# Reading the interface of a minibinder against RecG

The starting design is a 65-residue minibinder that lays two helices against its target, the ATP-dependent DNA helicase RecG from Eubacteriales. Every structure and outcome here comes from computation, and none was measured.

Starting binder: MSKEEKKLLKALRKFYYRAAREITRIERKAYESGDDKEFKAAVELQMEVNKIVRKLRKKVRKIFQ

Target, possibly a single domain of the protein: MAPCFGVNEVLQVKIESLKKIISSGESITVEFKESKKKLNKDVYDSVCAFLNRHGGHLFLGVKDNGDIVGIDKDAVDQLKKDFVTSLNNPQMLNPAFYLAVEDVEIDGKTILYINVPESSQVHRCKGKIFDRNEDGDFDITNNTNLVVDCQVELTHFFT

The binder's first helix crosses target loops around His54, Glu118 and Asn133 and reaches the strand bearing Asn115. Its second helix follows a helical stretch of the target from Val10 to Ser24. Each design below makes one swap in the incumbent, the best binder so far, and is compared with it.

## 1. R21E

Binder Arg21 forms salt bridges with target Glu118 and Glu153, hydrogen-bonds to the Arg53 backbone and rests on Phe157. What happens when its charge is reversed?

Prediction: Computed binding goes down sharply, and the starting design stays. No reliable pose emerges, but glutamate probably faces repulsion from the two acids that arginine paired with.

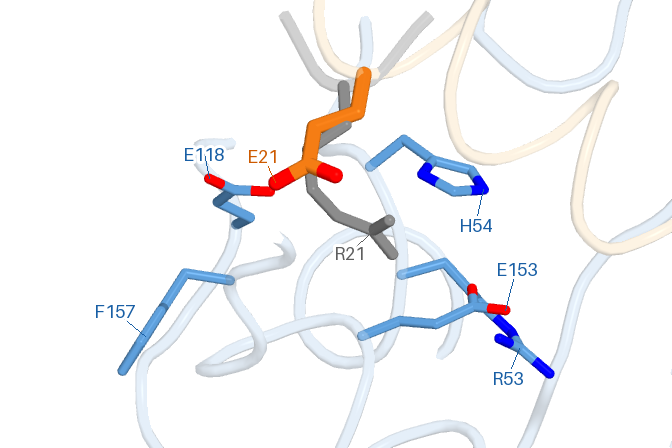
R21E, with the old side chain gray, the new one orange, and target Arg53, His54, Glu118, Glu153 and Phe157 blue. Each close-up shows one of several predicted models, with close polar atoms joined by dashes; some don't hold up in repeat predictions, and the text doesn't count them.

## 2. R13H

Binder Arg13, on the first helix, only grazes target Glu134. How does the shorter histidine fare?

Prediction: Computed binding is about the same, so the swap is dropped. Histidine settles against target Asn133, apparently trading one marginal contact for another.

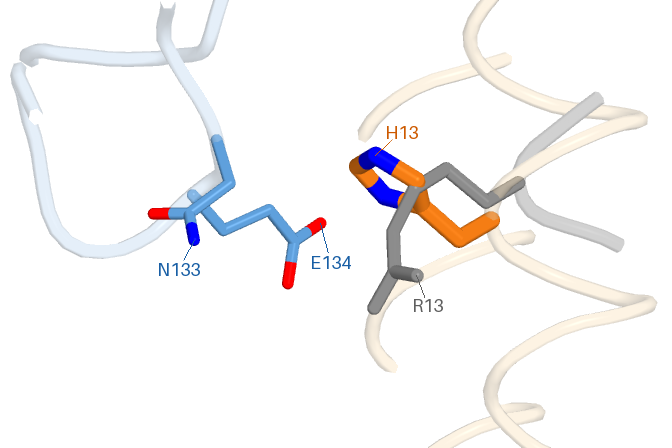
R13H beside target Asn133 and Glu134.

## 3. R21Y

Binder Arg21 packs against target Glu118 and Phe157 besides making its polar bonds. Can tyrosine, with a ring and a hydroxyl, take its place?

Prediction: This design is expected to be a much weaker binder and is set aside. Its placement is uncertain; a neutral ring presumably cannot replace the salt bridges.

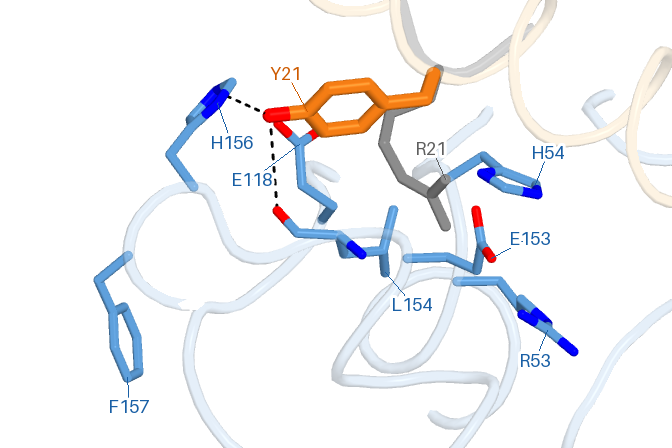
R21Y among target residues including Arg53, Glu118, Glu153 and Phe157.

## 4. Q46Y

On the second helix, binder Gln46 just brushes target Thr29. What does a larger, aromatic side chain do here?

Prediction: The swap is predicted to weaken binding, and the incumbent stands. Tyrosine may be too bulky, though without a dependable pose that is a guess.

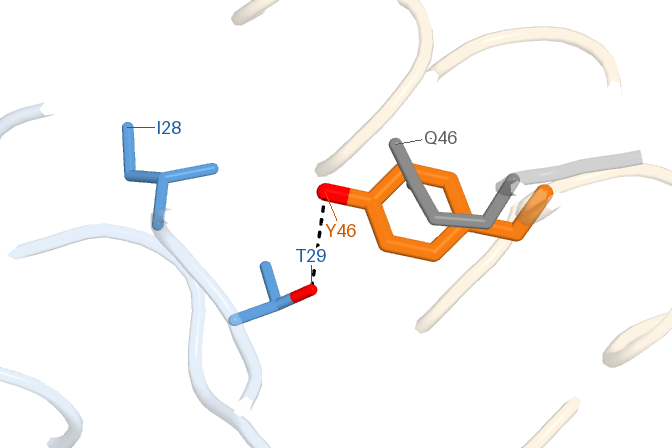
Q46Y near target Ile28 and Thr29.

## 5. E22D

Binder Glu22, on the first helix, scarcely reaches target Phe157. Does it matter if the acid is one carbon shorter?

Prediction: Computed binding holds about level, and the incumbent stays. Aspartate has no lasting target contact, and binder Thr24 loses its packing on target His54. Side-chain length alone seems to matter little here.

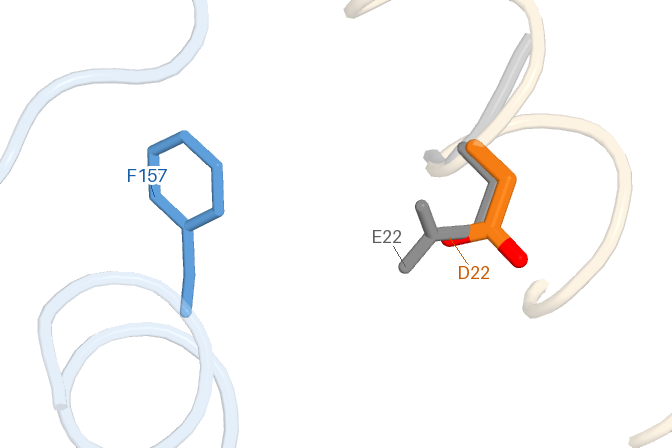
E22D with target Phe157.

## 6. R13Y

Binder Arg13 lies at the fringe of the interface, in faint contact with target Glu134. What comes of placing tyrosine there?

Prediction: The design is predicted to bind about as tightly and is not kept. Tyrosine leans on target Glu134, while binder Arg25 shifts from target Phe157 to Glu118. With histidine also neutral, position 13 looks tolerant.

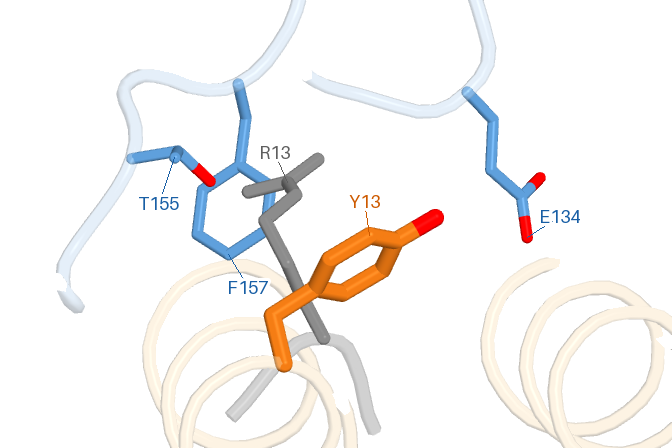
R13Y alongside target Glu134, Thr155 and Phe157.

## 7. R21N

Binder Arg21 reaches the target's Arg53 backbone, Glu118 and Glu153. Can asparagine, a short, neutral hydrogen-bond donor, serve instead?

Prediction: The swap is computed to be strongly unfavorable and is discarded, with no trustworthy pose to inspect. Taken with glutamate and tyrosine, it suggests that this site needs arginine's positive charge, its reach, or both.

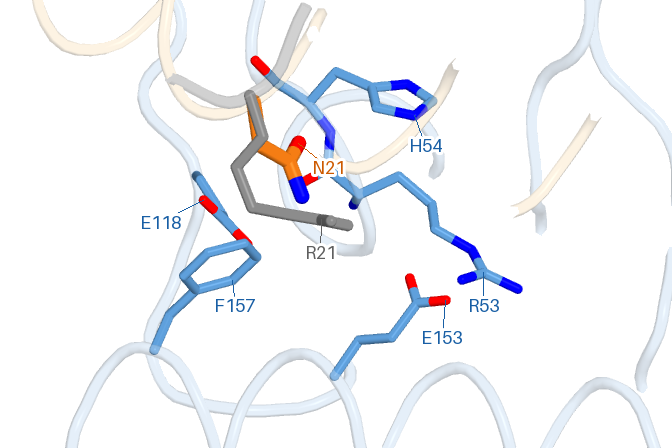
R21N amid target Arg53, His54, Glu118, Glu153 and Phe157.

## 8. Y31F

Binder Tyr31, late in the first helix, lies against target Lys14, Tyr113 and Asn115 and hydrogen-bonds to Glu102. What is its hydroxyl worth?

Prediction: Computed binding hardly moves, and the incumbent keeps tyrosine. Phenylalanine loses the hydrogen bond but packs against target Lys14, Glu102 and Tyr113, so the ring probably does most of the work.

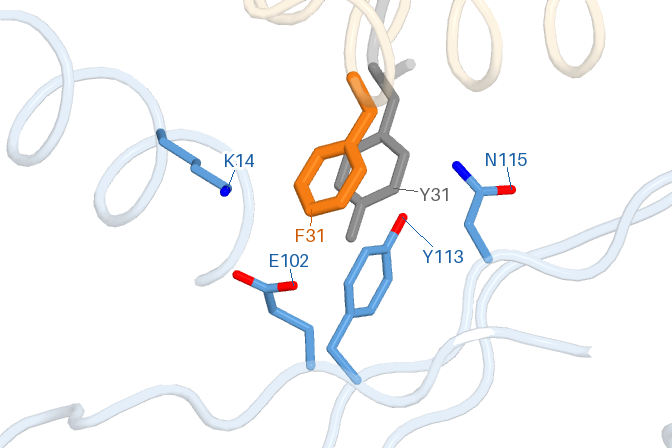
Y31F with target Lys14, Glu102, Tyr113 and Asn115.

## 9. Y17F

Binder Tyr17, on the first helix, lies against target Ile28, His54 and Asn133 and hydrogen-bonds to the Arg132 backbone. What is this hydroxyl worth?

Prediction: The design is predicted to bind far more weakly and is dropped. It has no reliable pose. The hydroxyl may anchor the ring among polar loop atoms, which shows how the same swap can play out differently at two sites.

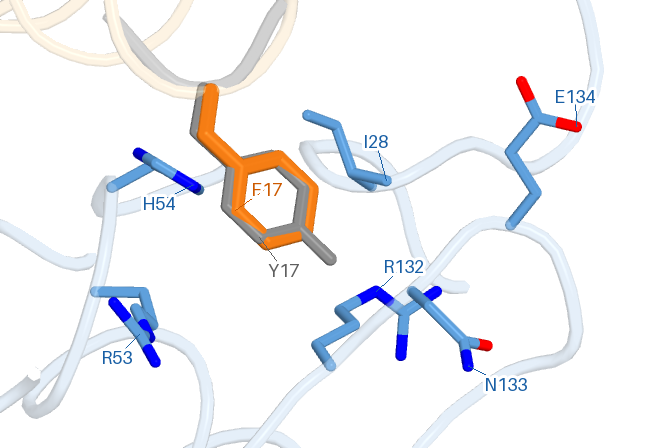
Y17F among target residues including Ile28, His54, Arg132 and Asn133.

## 10. E22K

Binder Glu22 makes only glancing contact with target Phe157. What happens when its charge is reversed?

Prediction: Computed binding goes up, and this design becomes the incumbent. Lysine has no persistent target partner, so contacts do not explain the gain. Longer-range attraction to target acids such as Glu118 and Glu153 is one possibility, consistent with aspartate changing little.

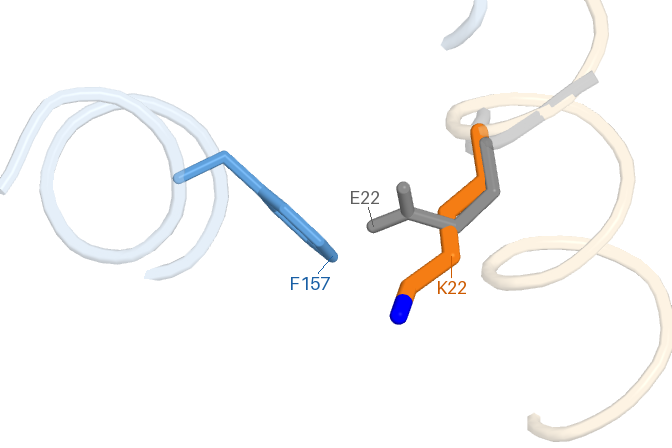
E22K near target Phe157.

## 11. K40L

On the second helix, binder Lys40 lightly touches target Val13, Glu16 and Ser17. How does a nonpolar leucine compare?

Prediction: The swap is predicted to strengthen binding and joins E22K in the incumbent. Leucine nestles against all three residues and target Lys20, although binder Phe39 loses contact with target Leu18. The branched side chain likely covers this helix face better than flexible, charged lysine.

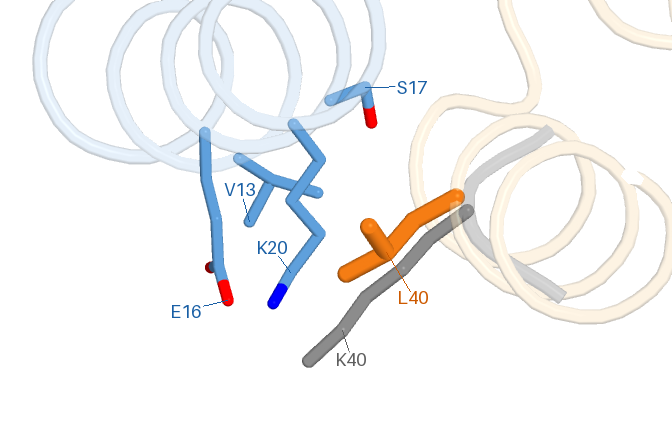
K40L against target Val13, Glu16, Ser17 and Lys20.

## 12. R25L

In the incumbent's first helix, Arg25 forms a salt bridge with target Glu118 and rests on Phe157. How does leucine compare here?

Prediction: The result is expected to be a far weaker binder, so arginine stays. Leucine still meets target Phe157, which points to the lost salt bridge as the likely cost.

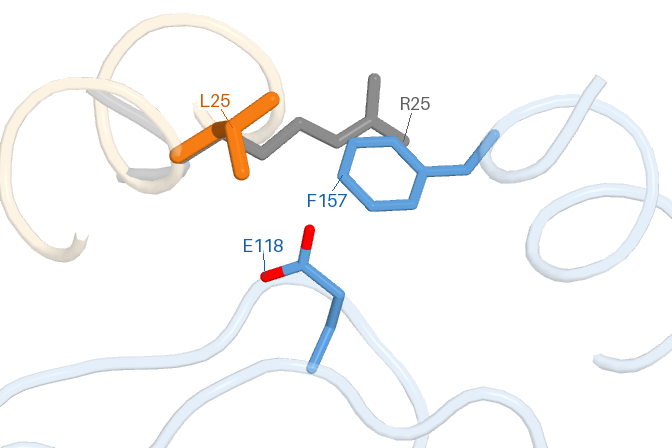
R25L beside target Glu118 and Phe157.

## 13. E44F

Binder Glu44, on the second helix, forms a salt bridge with target Lys20 but also sits near the like-charged Glu16. What follows from an uncharged ring?

Prediction: Computed binding goes down steeply, and the swap is discarded. Phenylalanine finds no stable hold on the target. Pairing with target Lys20 apparently outweighs any repulsion from Glu16.

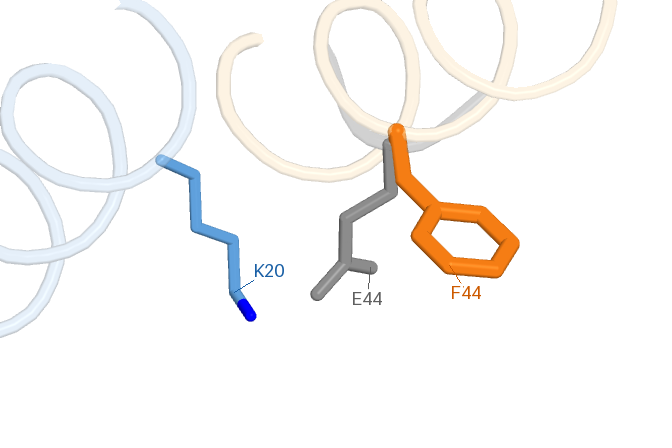
E44F with target Lys20.

## 14. F39M

Binder Phe39, on the second helix, presses against target Ser17 and His57. Does flexible methionine suit this spot?

Prediction: This design is predicted to bind more weakly, and phenylalanine remains. Methionine merely skims target Ser17, Leu18, Ile21, His57 and Tyr113, suggesting that the rigid ring fills the space better.

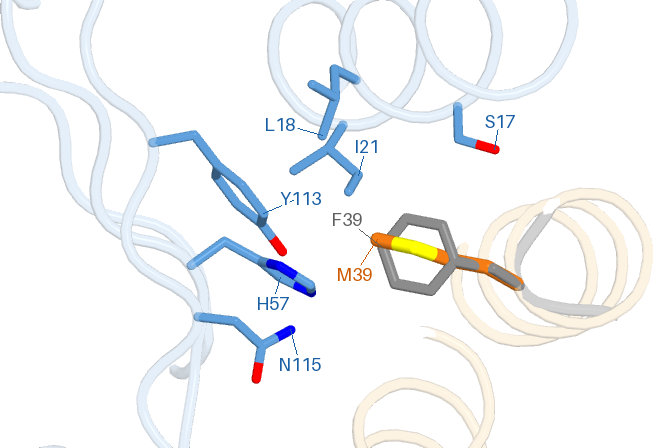
F39M among target residues including Ser17, Leu18, Ile21 and His57.

## 15. D36N

Early in the second helix, binder Asp36 sits against target Val13 and Lys14. What if it keeps its shape but sheds its charge?

Prediction: The swap is computed to be unfavorable and is not carried forward. Asparagine keeps both contacts and adds a hydrogen bond to the target's Val10 backbone. That bond may not repay the lost attraction to target Lys14.

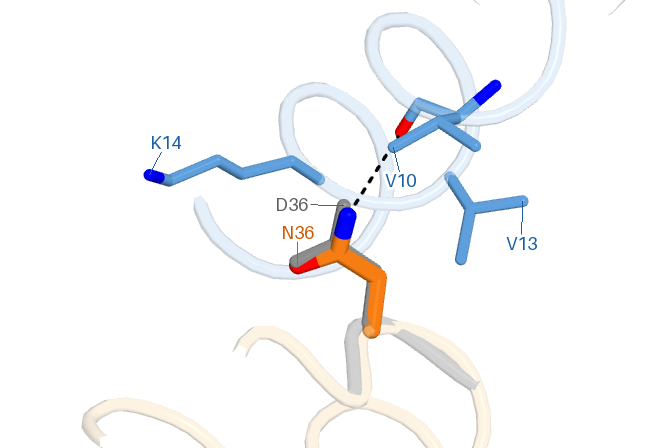
D36N near target Val10, Val13 and Lys14.

## 16. E32F

Binder Glu32, late in the first helix, has no consistent contact with the target. What does phenylalanine do in its place?

Prediction: The design is predicted to bind more tightly and becomes the incumbent, retaining E22K and K40L. The ring lies on target Ala100 and Asn115, while binder Arg28 gains packing on Asn115 and binder Tyr31 loses it. Burying more surface at the interface edge is the likely benefit.

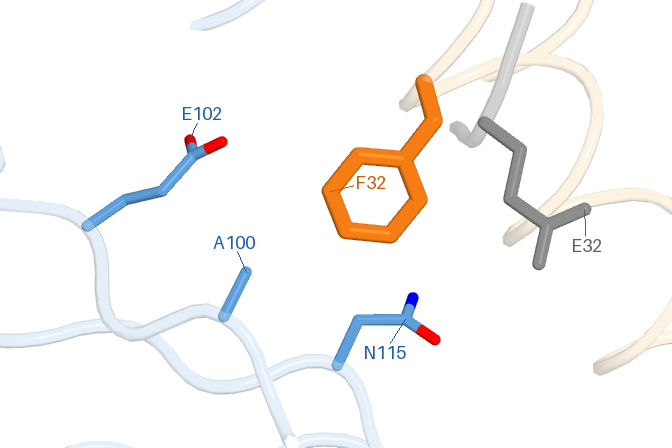
E32F alongside target Ala100, Glu102 and Asn115.

## 17. Y16E

Binder Tyr16, on the first helix, rests on target Ile28 and Glu134. How does an acid fare there?

Prediction: Computed binding is essentially unchanged, and the incumbent stays. Glutamate keeps the contact with target Ile28 but approaches the negative Glu134. Meanwhile, binder Tyr17 regains a hydrogen bond to the target's Arg132 backbone, perhaps offsetting the repulsion.

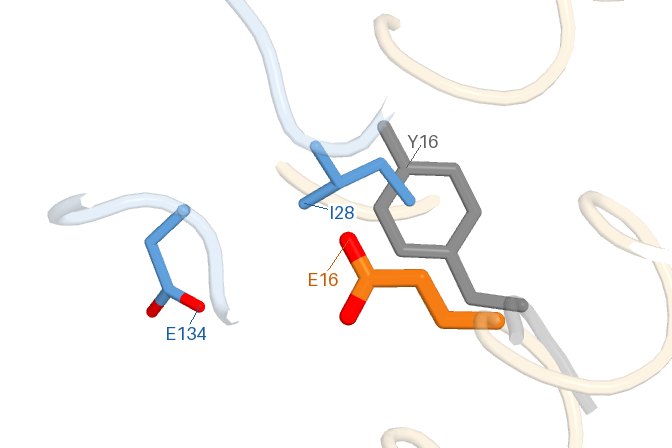
Y16E beside target Ile28 and Glu134.

## What this target wants from a binder

The best design carries E22K, K40L and E32F. Its interface is modelled with confidence, and it is expected to be a much stronger binder than the starting design.

Final binder: MSKEEKKLLKALRKFYYRAARKITRIERKAYFSGDDKEFLAAVELQMEVNKIVRKLRKKVRKIFQ

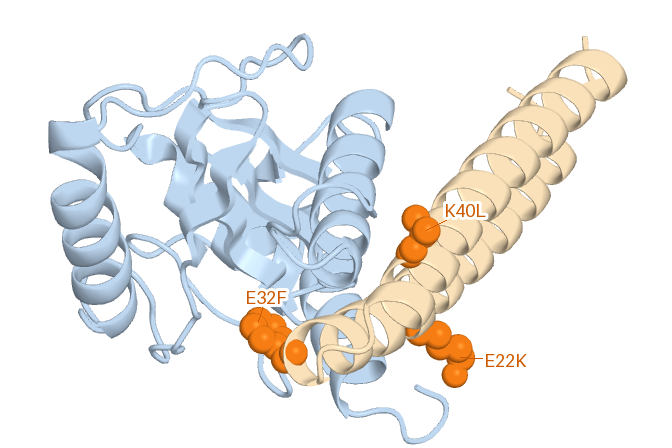
The whole final complex, with the target pale blue, the binder pale orange and the side chains changed by E22K, K40L and E32F as orange spheres.

On the binder's first helix, the predictions favor arginines at 21 and 25, facing the target's acidic patch of Glu118 and Glu153. They also favor lysine over an acid at 22, despite its lack of direct contact. Binder position 17 prefers tyrosine to phenylalanine, though the reason is unsettled, since the best design lacks its hydrogen bond to target Arg132. Either ring serves at 31, and phenylalanine at 32 extends the packing onto target Ala100 and Asn115.

On the binder's second helix, the predictions favor a nonpolar center of Phe39 and Leu40, flanked by the acids Asp36 and Glu44, which face target Lys14 and Lys20.

Binder positions 13 and 16 tolerate the swaps tried. The predictions argue against removing charges that face opposite charges on the target, replacing binder Phe39 with methionine, or placing tyrosine at 46. In these designs, new hydrophobic side chains raise computed binding at 40 and 32, where the old residues were barely engaged, and lower it at 25 and 44, where they displace salt bridges.